# Mutating a nanobody against a molybdopterin synthase subunit

The target is the small subunit of molybdopterin synthase, or possibly one domain of it, from an unclassified Candidatus Bathyarchaeota archaeon.

Target sequence: MFDLRVKVKAYATIRDAIGASVEVRLHEGASVKDLLNELTRSHGKSSSERVLDQSGGLLPYVKLLVNGRDIDLLNRLETKLKDGDEVALFPPVGGG

The binder, a nanobody (VHH) of 112 residues, starts as: EVQLVESGGGLVQAGGSLRLSCVASGIDSSSIIMAWYRQPPGNERDWVATIWGPVAFHADSVKGRFTVSRDNAKNTLYLQMNSLEPEDTATYYCWDTNHEIWGQGTLVTVSS

Here is the predicted structure of the unmutated complex.
């Protein structure tokens, strides 16, 4: 019955969409997937389109880190979160 | 092709310091997310630090002792390790998050 409090930090163009820092409350046992669903619900469709594709997965080349750890090296969207975790969202690598 | 080459490992006494380097080639690493991981003998690879531009993250076990940084002119990632402890003994790997490439590793041994 404990709520998890996760701080989401967004950078560059994602910061413009959802703000630089947002605290999200999730149910105990929540995953990154649950966090992304909650961000969509609380910030609406236009903001979520900067981060998520239509199926609820991360847009190509958007990177998500949990406490600095790339979820691609963890369980991706199934990665479990803990109270006080910091999630960082980075836009696609631009330029060339 | 993209390559990452770590260096700077060696044998050091507890309480000592080392600076590891990871030279990237085939990419401009200044705009990508780079990280250090370490694998203690007989254990799984464990996260140490991550950097993107001026933003850095460090594992709790190394906060205050290790500092990740980069020199964009040299396309090089650094890990400054201070106050080393025997439990810091591991092979240290450089990781390119965007291209999903590992370096070959550099061994750090901390003697008590």
């Amino acid at each position: 019955m404990f709520d998890l409090r996760v701080k989401v930090k967004a950078y560059a163009t994602i910061r413009d969409a959802i703000g630089a820092s947002v605290e999200v409350r999730l149910h105990e046992g929540a995953s990154v997937k649950d966090l992304l669903n909650e961000l969509t619900r609380s910030h609406g469709k236009s903001s979520s389109e900067r981060v998520l594709d239509q199926s609820g997965g991360l847009l190509p080349y958007v990177k998500l880190l949990v406490n600095g750890r790339d979820i691609d090296l963890l369980n991706r969207l199934e990665t479990k979160l803990k109270d006080g975790d910091e999630v960082a969202l980075f836009p696609p690598v631009g330029g060339g | 092709e993209v390559q990452l080459v770590e260096s700077g490992g060696g044998l050091v006494q507890a309480g000592g310091s080392l600076r590891l380097s990871c030279v990237a080639s085939g990419i401009d690493s200044s705009s990508i997310i780079m990280a250090w991981y370490r694998q203690p003998p007989g254990n799984e690879r464990d996260w140490v630090a991550t950097i993107w531009g001026p933003v850095a993250f460090h594992a709790d076990s190394v906060k205050g002792r290790f500092t990740v940084s980069r020199d964009n002119a040299k396309n090089t990632l650094y890990l400054q390790m201070n106050s080393l402890e025997p439990e810091d003994t591991a092979t240290y790997y450089c990781w390119d998050t965007n291209h999903e490439i590992w370096g070959q590793g550099t061994l750090v041994t901390v003697s008590s």

Residues are numbered sequentially along each chain, not by an antibody scheme. The site on the target comprises strand residues Y11, K63, L65, E86, A88 and F90, and loop residues N67, G68, R69, D70, L73 and V93. It mixes hydrophobic surface with charges of both signs, and the nanobody meets it with all three CDR loops and part of its framework.

Every structure and every effect on binding described here comes from computation, not experiment. Each candidate carries one binder mutation and is compared with the reference, the best design up to that point.

## V55->D

With V55->D, the binder is expected to bind less tightly. In the starting design, this CDR2 valine rests against target Y11. The aspartate variant has no reliable pose, so its contacts are unknown, but a carboxylate is plausibly a poor substitute for a nonpolar group beside an aromatic ring.

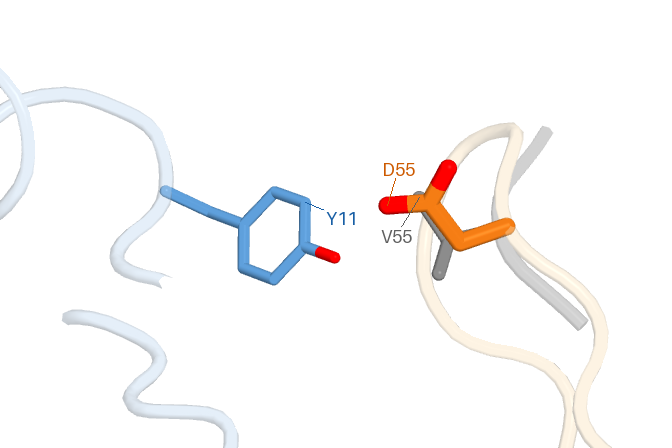
V55->D near target Y11, with the variant laid onto the earlier pose, the old side chain gray, the new one orange and target residues blue. Throughout, dashed lines are the polar contacts of just the one model drawn; only those that persist from model to model count as bonds in the text.

## F57->D

According to the prediction, the F57->D variant binds far worse than the reference. F57, also in CDR2, lies against target G68 and A88, small residues that let a ring come close. The variant cannot be placed with confidence; trading that broad ring for a short, charged group probably removes important packing.

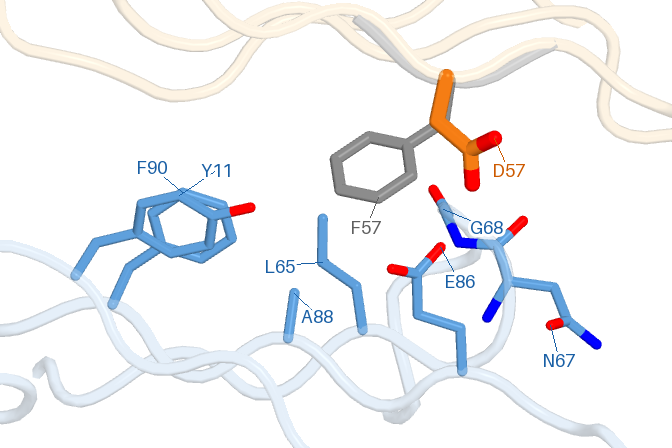
F57->D, laid onto the earlier pose, among target residues including L65, G68, A88 and F90.

## N98->F

N98->F is predicted to be roughly neutral for binding. The CDR3 asparagine touches target V93, and phenylalanine keeps that contact while also reaching target K63. The extra contact brings no clear benefit, so N98 stays.

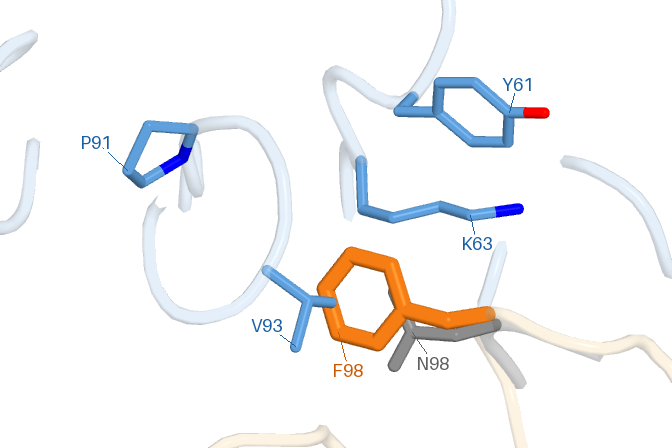
N98->F with target Y61, K63, P91 and V93.

## S31->E

With S31->E, the binder is expected to bind about as tightly as before. This CDR1 serine only grazes target V93, and glutamate merely brushes V93 and G94. A charge at the rim can probably remain in water at little cost. The mutation is not kept.

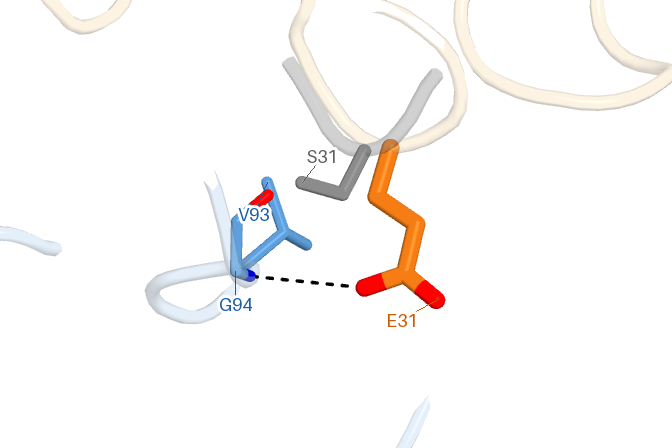
S31->E beside target V93 and G94.

## T97->E

According to the prediction, the T97->E variant binds much worse than the reference. T97 in CDR3 forms a backbone hydrogen bond to target K63 and sits against both K63 and D70. No dependable pose emerges with glutamate. Although it could in principle pair with the lysine, it is probably too long here and brings negative charge toward target D70.

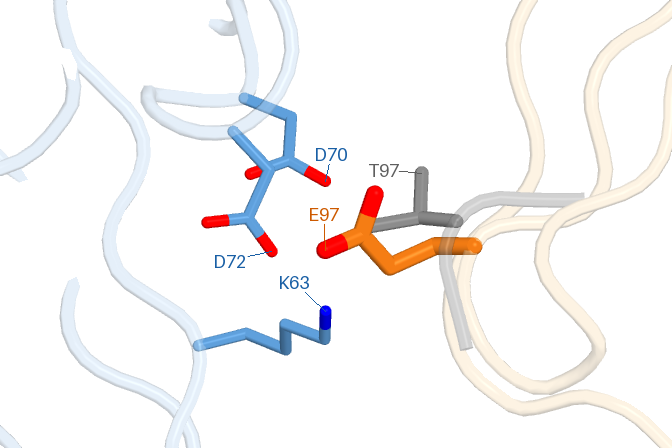
T97->E, laid onto the earlier pose, with target K63, D70 and D72.

## W95->L

W95->L is predicted to be strongly unfavorable for binding. W95 in CDR3 lies against target L73, as do the binder's framework residues Y37 and W102. The leucine variant's pose is uncertain. Leucine is hydrophobic too, which suggests that the size or flat shape of the ring matters.

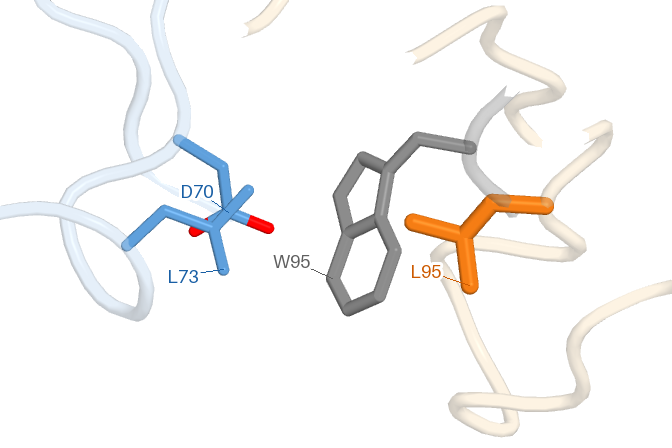
W95->L near target D70 and L73.

## T97->N

With T97->N, the binder is expected to bind less tightly. Threonine's fit against target K63 and D70 gives way to a model too uncertain to read for contacts. Asparagine is uncharged and can form hydrogen bonds, so polarity alone seems insufficient; its amide may be too bulky.

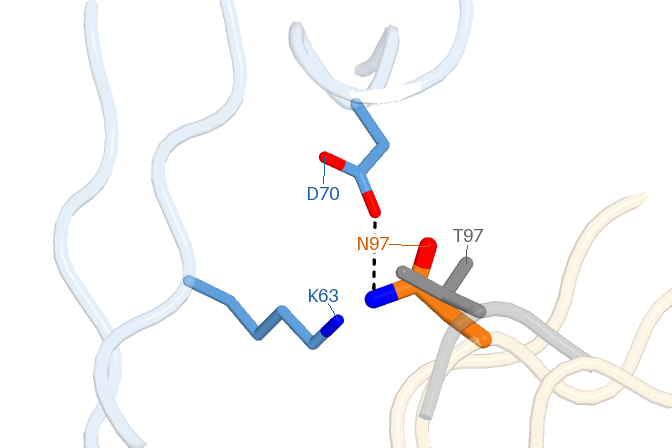
T97->N with target K63 and D70.

## T97->S

According to the prediction, the T97->S variant binds better than the reference. Serine retains the backbone hydrogen bond to target K63 and forms a hydrogen bond to target D70, which threonine only pressed against. Dropping the methyl group probably lets the hydroxyl turn toward the carboxylate. This candidate becomes the reference.

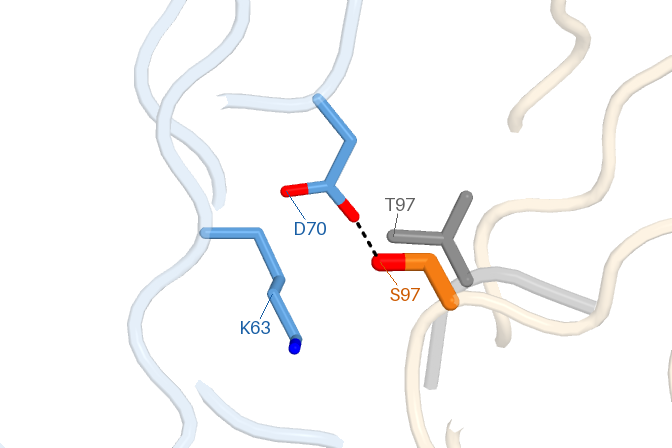
T97->S with target K63 and D70.

## W52->P

W52->P is predicted to be unfavorable for binding. The CDR2 tryptophan spans two target aromatics, Y11 and F90. Proline reaches only F90, and binder V55 loses its hold on Y11 as well. The small ring probably cannot cover this patch, and it may also alter the loop backbone. W52 stays.

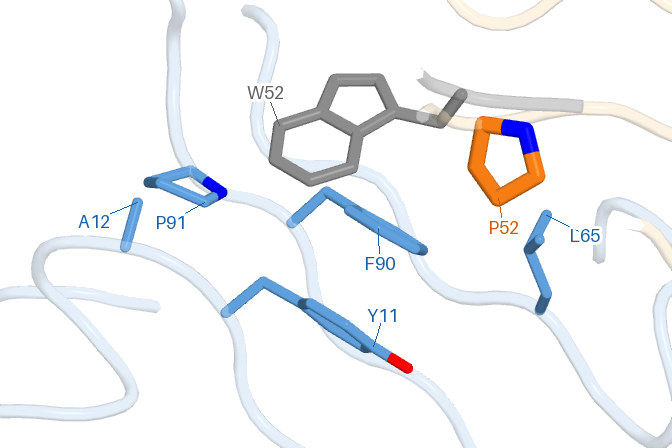
W52->P with target Y11, A12, L65, F90 and P91.

## E100->A

With E100->A, the binder is expected to bind more tightly. This CDR3 glutamate forms a salt bridge with target K63 in the starting design, but the current reference shows only its approach to the like-charged target D72. Alanine makes no lasting target contact, while binder I33 gains packing against target L65. Relief of charge repulsion is a likely explanation. The new reference carries S97 and A100.

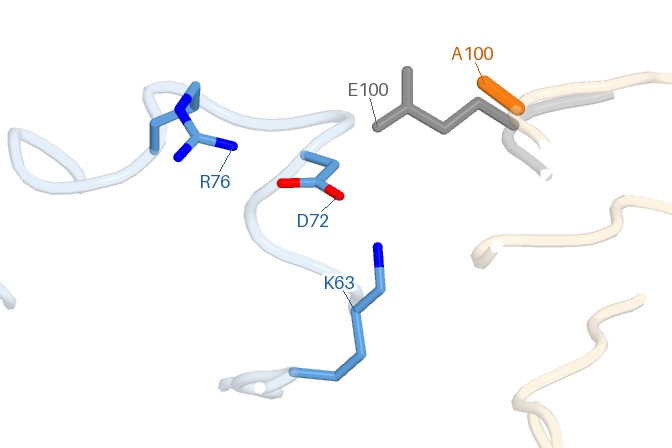
E100->A near target K63, D72 and R76.

## W52->F

According to the prediction, the W52->F variant binds worse than the reference. Here W52 covers target Y11, A12 and F90. Phenylalanine keeps only F90, and binder I33 loses contact with target L65. As with proline, the smaller side chain misses Y11, suggesting that tryptophan's reach matters beyond simply being aromatic.

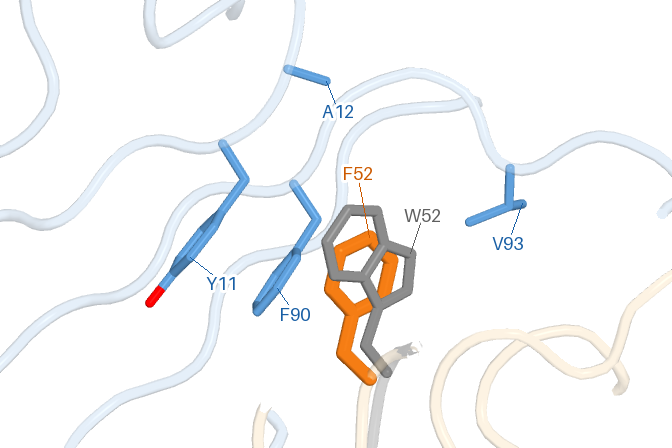
W52->F with target Y11, A12, F90 and V93.

## V55->D with S97 and A100

V55->D is predicted to be unfavorable for binding in this background too. This time contacts can be read: aspartate replaces valine's packing against target Y11 with a hydrogen bond to it. Meanwhile, binder F57 loses the contacts with target L65 and F90 that it has in this reference. The new bond apparently does not repay the lost nonpolar contact.

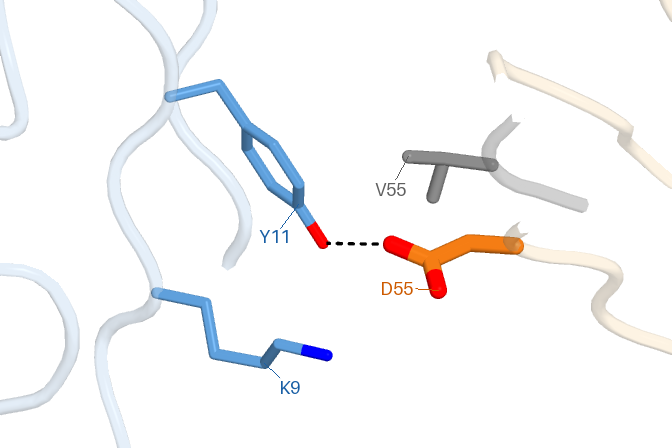
V55->D with target K9 and Y11.

## W95->V

With W95->V, the binder is expected to bind far less tightly. Valine loses tryptophan's contact with target L73 and finds no steady replacement. Binder I33 also parts from target L65, and the hydrogen bond from binder S97 to target D70 disappears. Taken with the leucine result, this suggests that a large ring here supports the surrounding interface.

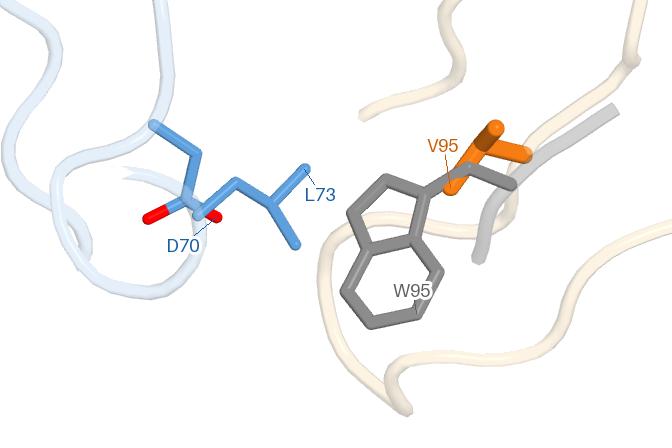
W95->V near target D70 and L73.

## S31->D

According to the prediction, the S31->D variant binds much as the reference does. Aspartate, like serine, makes only glancing contact with target V93. Neither acidic residue makes an appreciable difference here, as befits a peripheral position, and S31 remains.

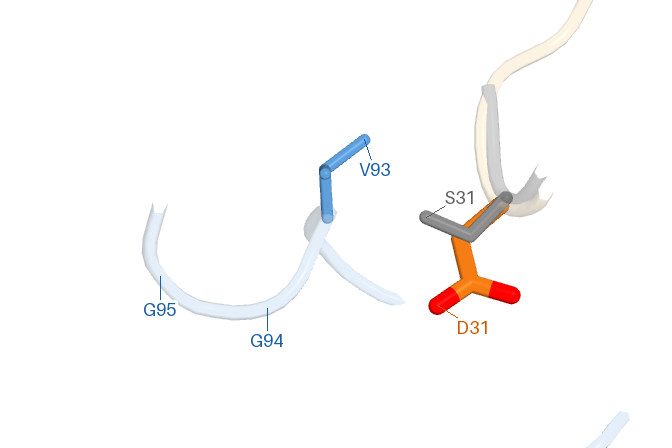
S31->D beside target V93, G94 and G95.

## S97->I

S97->I is predicted to be highly unfavorable for binding. In this reference, serine hydrogen-bonds to target K63 and D70, in addition to its backbone bond to K63. Isoleucine touches both residues but makes none of these bonds. Binder I33 and F57 both lose target L65, and F57 also loses target F90. A bulky nonpolar group probably deprives the charged pair of a partner and pushes the surfaces apart.

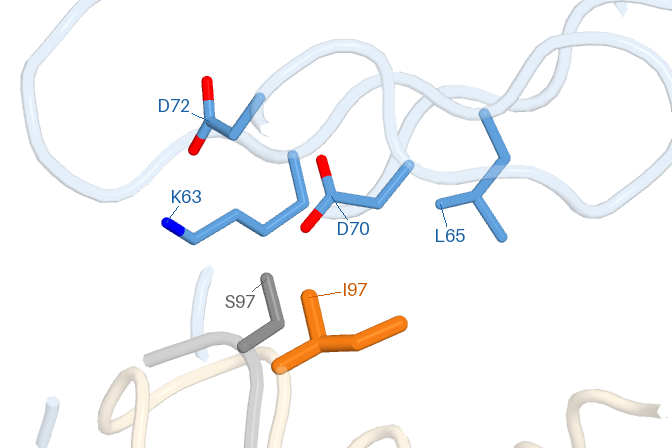
S97->I with target K63, L65, D70 and D72.

## F57->W

With F57->W, the binder is expected to bind more tightly. Phenylalanine lies against target L65, G68 and F90. Tryptophan keeps L65 and G68, exchanges F90 for N67, and hydrogen-bonds to target E86, although binder V55 loses contact with target Y11. The indole seems to suit this spot because it offers both a broad face and an NH donor for the carboxylate. W57 joins S97 and A100 in the reference.

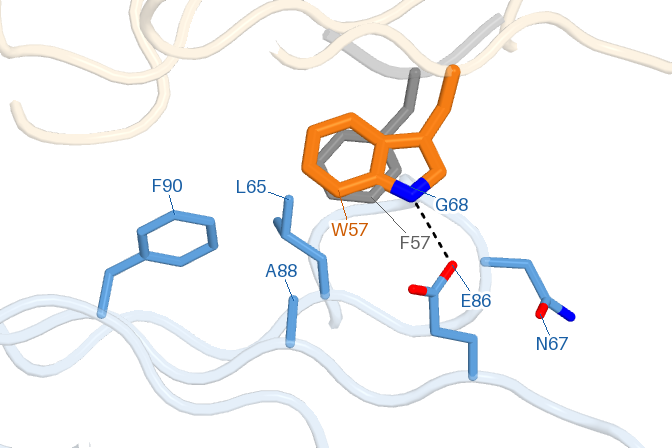
F57->W with target L65, N67, G68, E86, A88 and F90.

## A100->R

According to the prediction, the A100->R variant binds about as well as the reference. Where alanine has no steady contact, arginine forms a salt bridge with target D72 but also approaches the positive target residues K63 and R76. Binder W95 gains a hydrogen bond to target D70. Attraction and repulsion may roughly cancel among these mixed charges, and A100 stays.

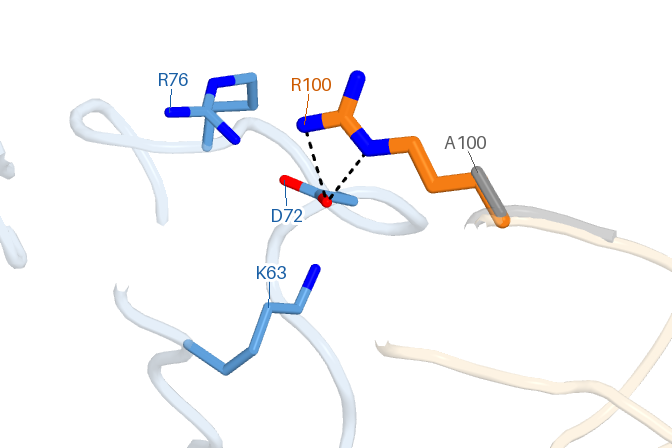
A100->R among target K63, D72 and R76.

## W95->F

W95->F is predicted to be close to neutral for binding. Phenylalanine preserves tryptophan's packing against target L73. Since leucine and valine both fare badly, the position appears to need an aromatic ring, though a single ring suffices. The reference keeps W95.

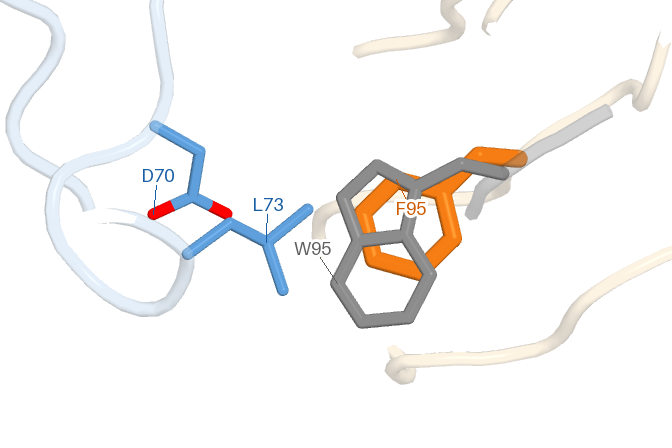
W95->F near target D70 and L73.

## T50->N

With T50->N, the binder is expected to bind much less tightly. Both side chains at this CDR2 position hydrogen-bond to the backbone of target G68. New framework contacts also appear: binder Y37 and W47 bond to the backbone of target D70 and G68, respectively, and binder D46 forms a salt bridge with target R69. However, binder W57 loses its packing against target N67 and G68 and its bond to E86. The larger amide may shift the interface in a way that costs more than the new polar contacts return. T50 stays.

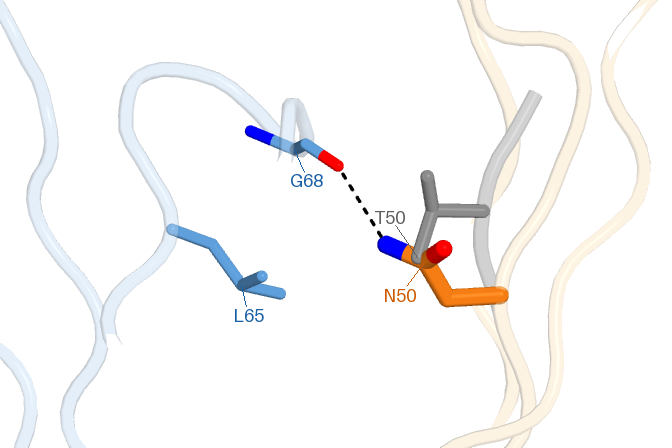
T50->N with target L65 and G68.

## The final design

The best design overall carries T97->S, E100->A and F57->W. It is predicted to bind far better than the starting nanobody, with moderate confidence in the modelled interface.

Final sequence: EVQLVESGGGLVQAGGSLRLSCVASGIDSSSIIMAWYRQPPGNERDWVATIWGPVAWHADSVKGRFTVSRDNAKNTLYLQMNSLEPEDTATYYCWDSNHAIWGQGTLVTVSS

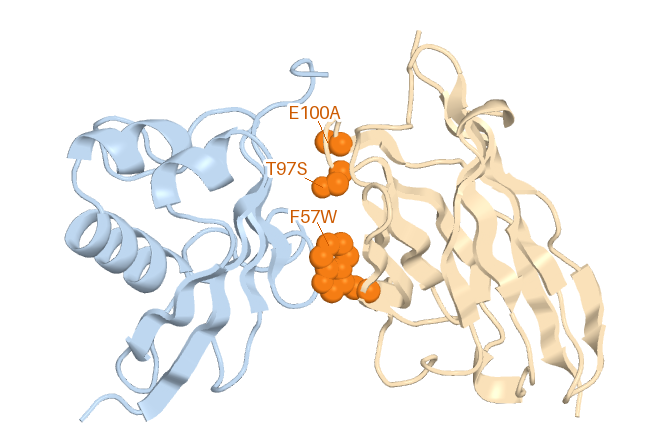
The whole final complex, with the target pale blue, the binder pale orange and the side chains that differ from the start as orange spheres.

## What this target wants from a binder

The predictions favor aromatic side chains at three binder positions. Tryptophan at 52 spans target Y11 and F90, a reach that phenylalanine and proline lack. Tryptophan at 57 covers target L65, N67 and G68 while bonding to E86. At 95, either tryptophan or phenylalanine serves against target L73, but leucine and valine do not.

They also favor small hydroxyl residues at two polar positions. Serine at 97 does best beside target K63 and D70, where glutamate, asparagine and isoleucine all weaken predicted binding. Threonine at 50 bonds to the backbone of target G68 and is much preferred to asparagine.

Acidic residues are best avoided at binder positions 55, 57, 97 and 100. Valine is preferred to aspartate at 55, and alanine is enough at 100. Positions 31 and 98 tolerate the replacements tried without clear gain. Binder I32, I33, Y37, W47 and W102 supply further contacts but are never mutated, so their preferences remain open.

Finally, the predictions favor preserving the existing packing over adding polar contacts at its expense: a new hydrogen bond or salt bridge has to be weighed against what the neighboring residues lose.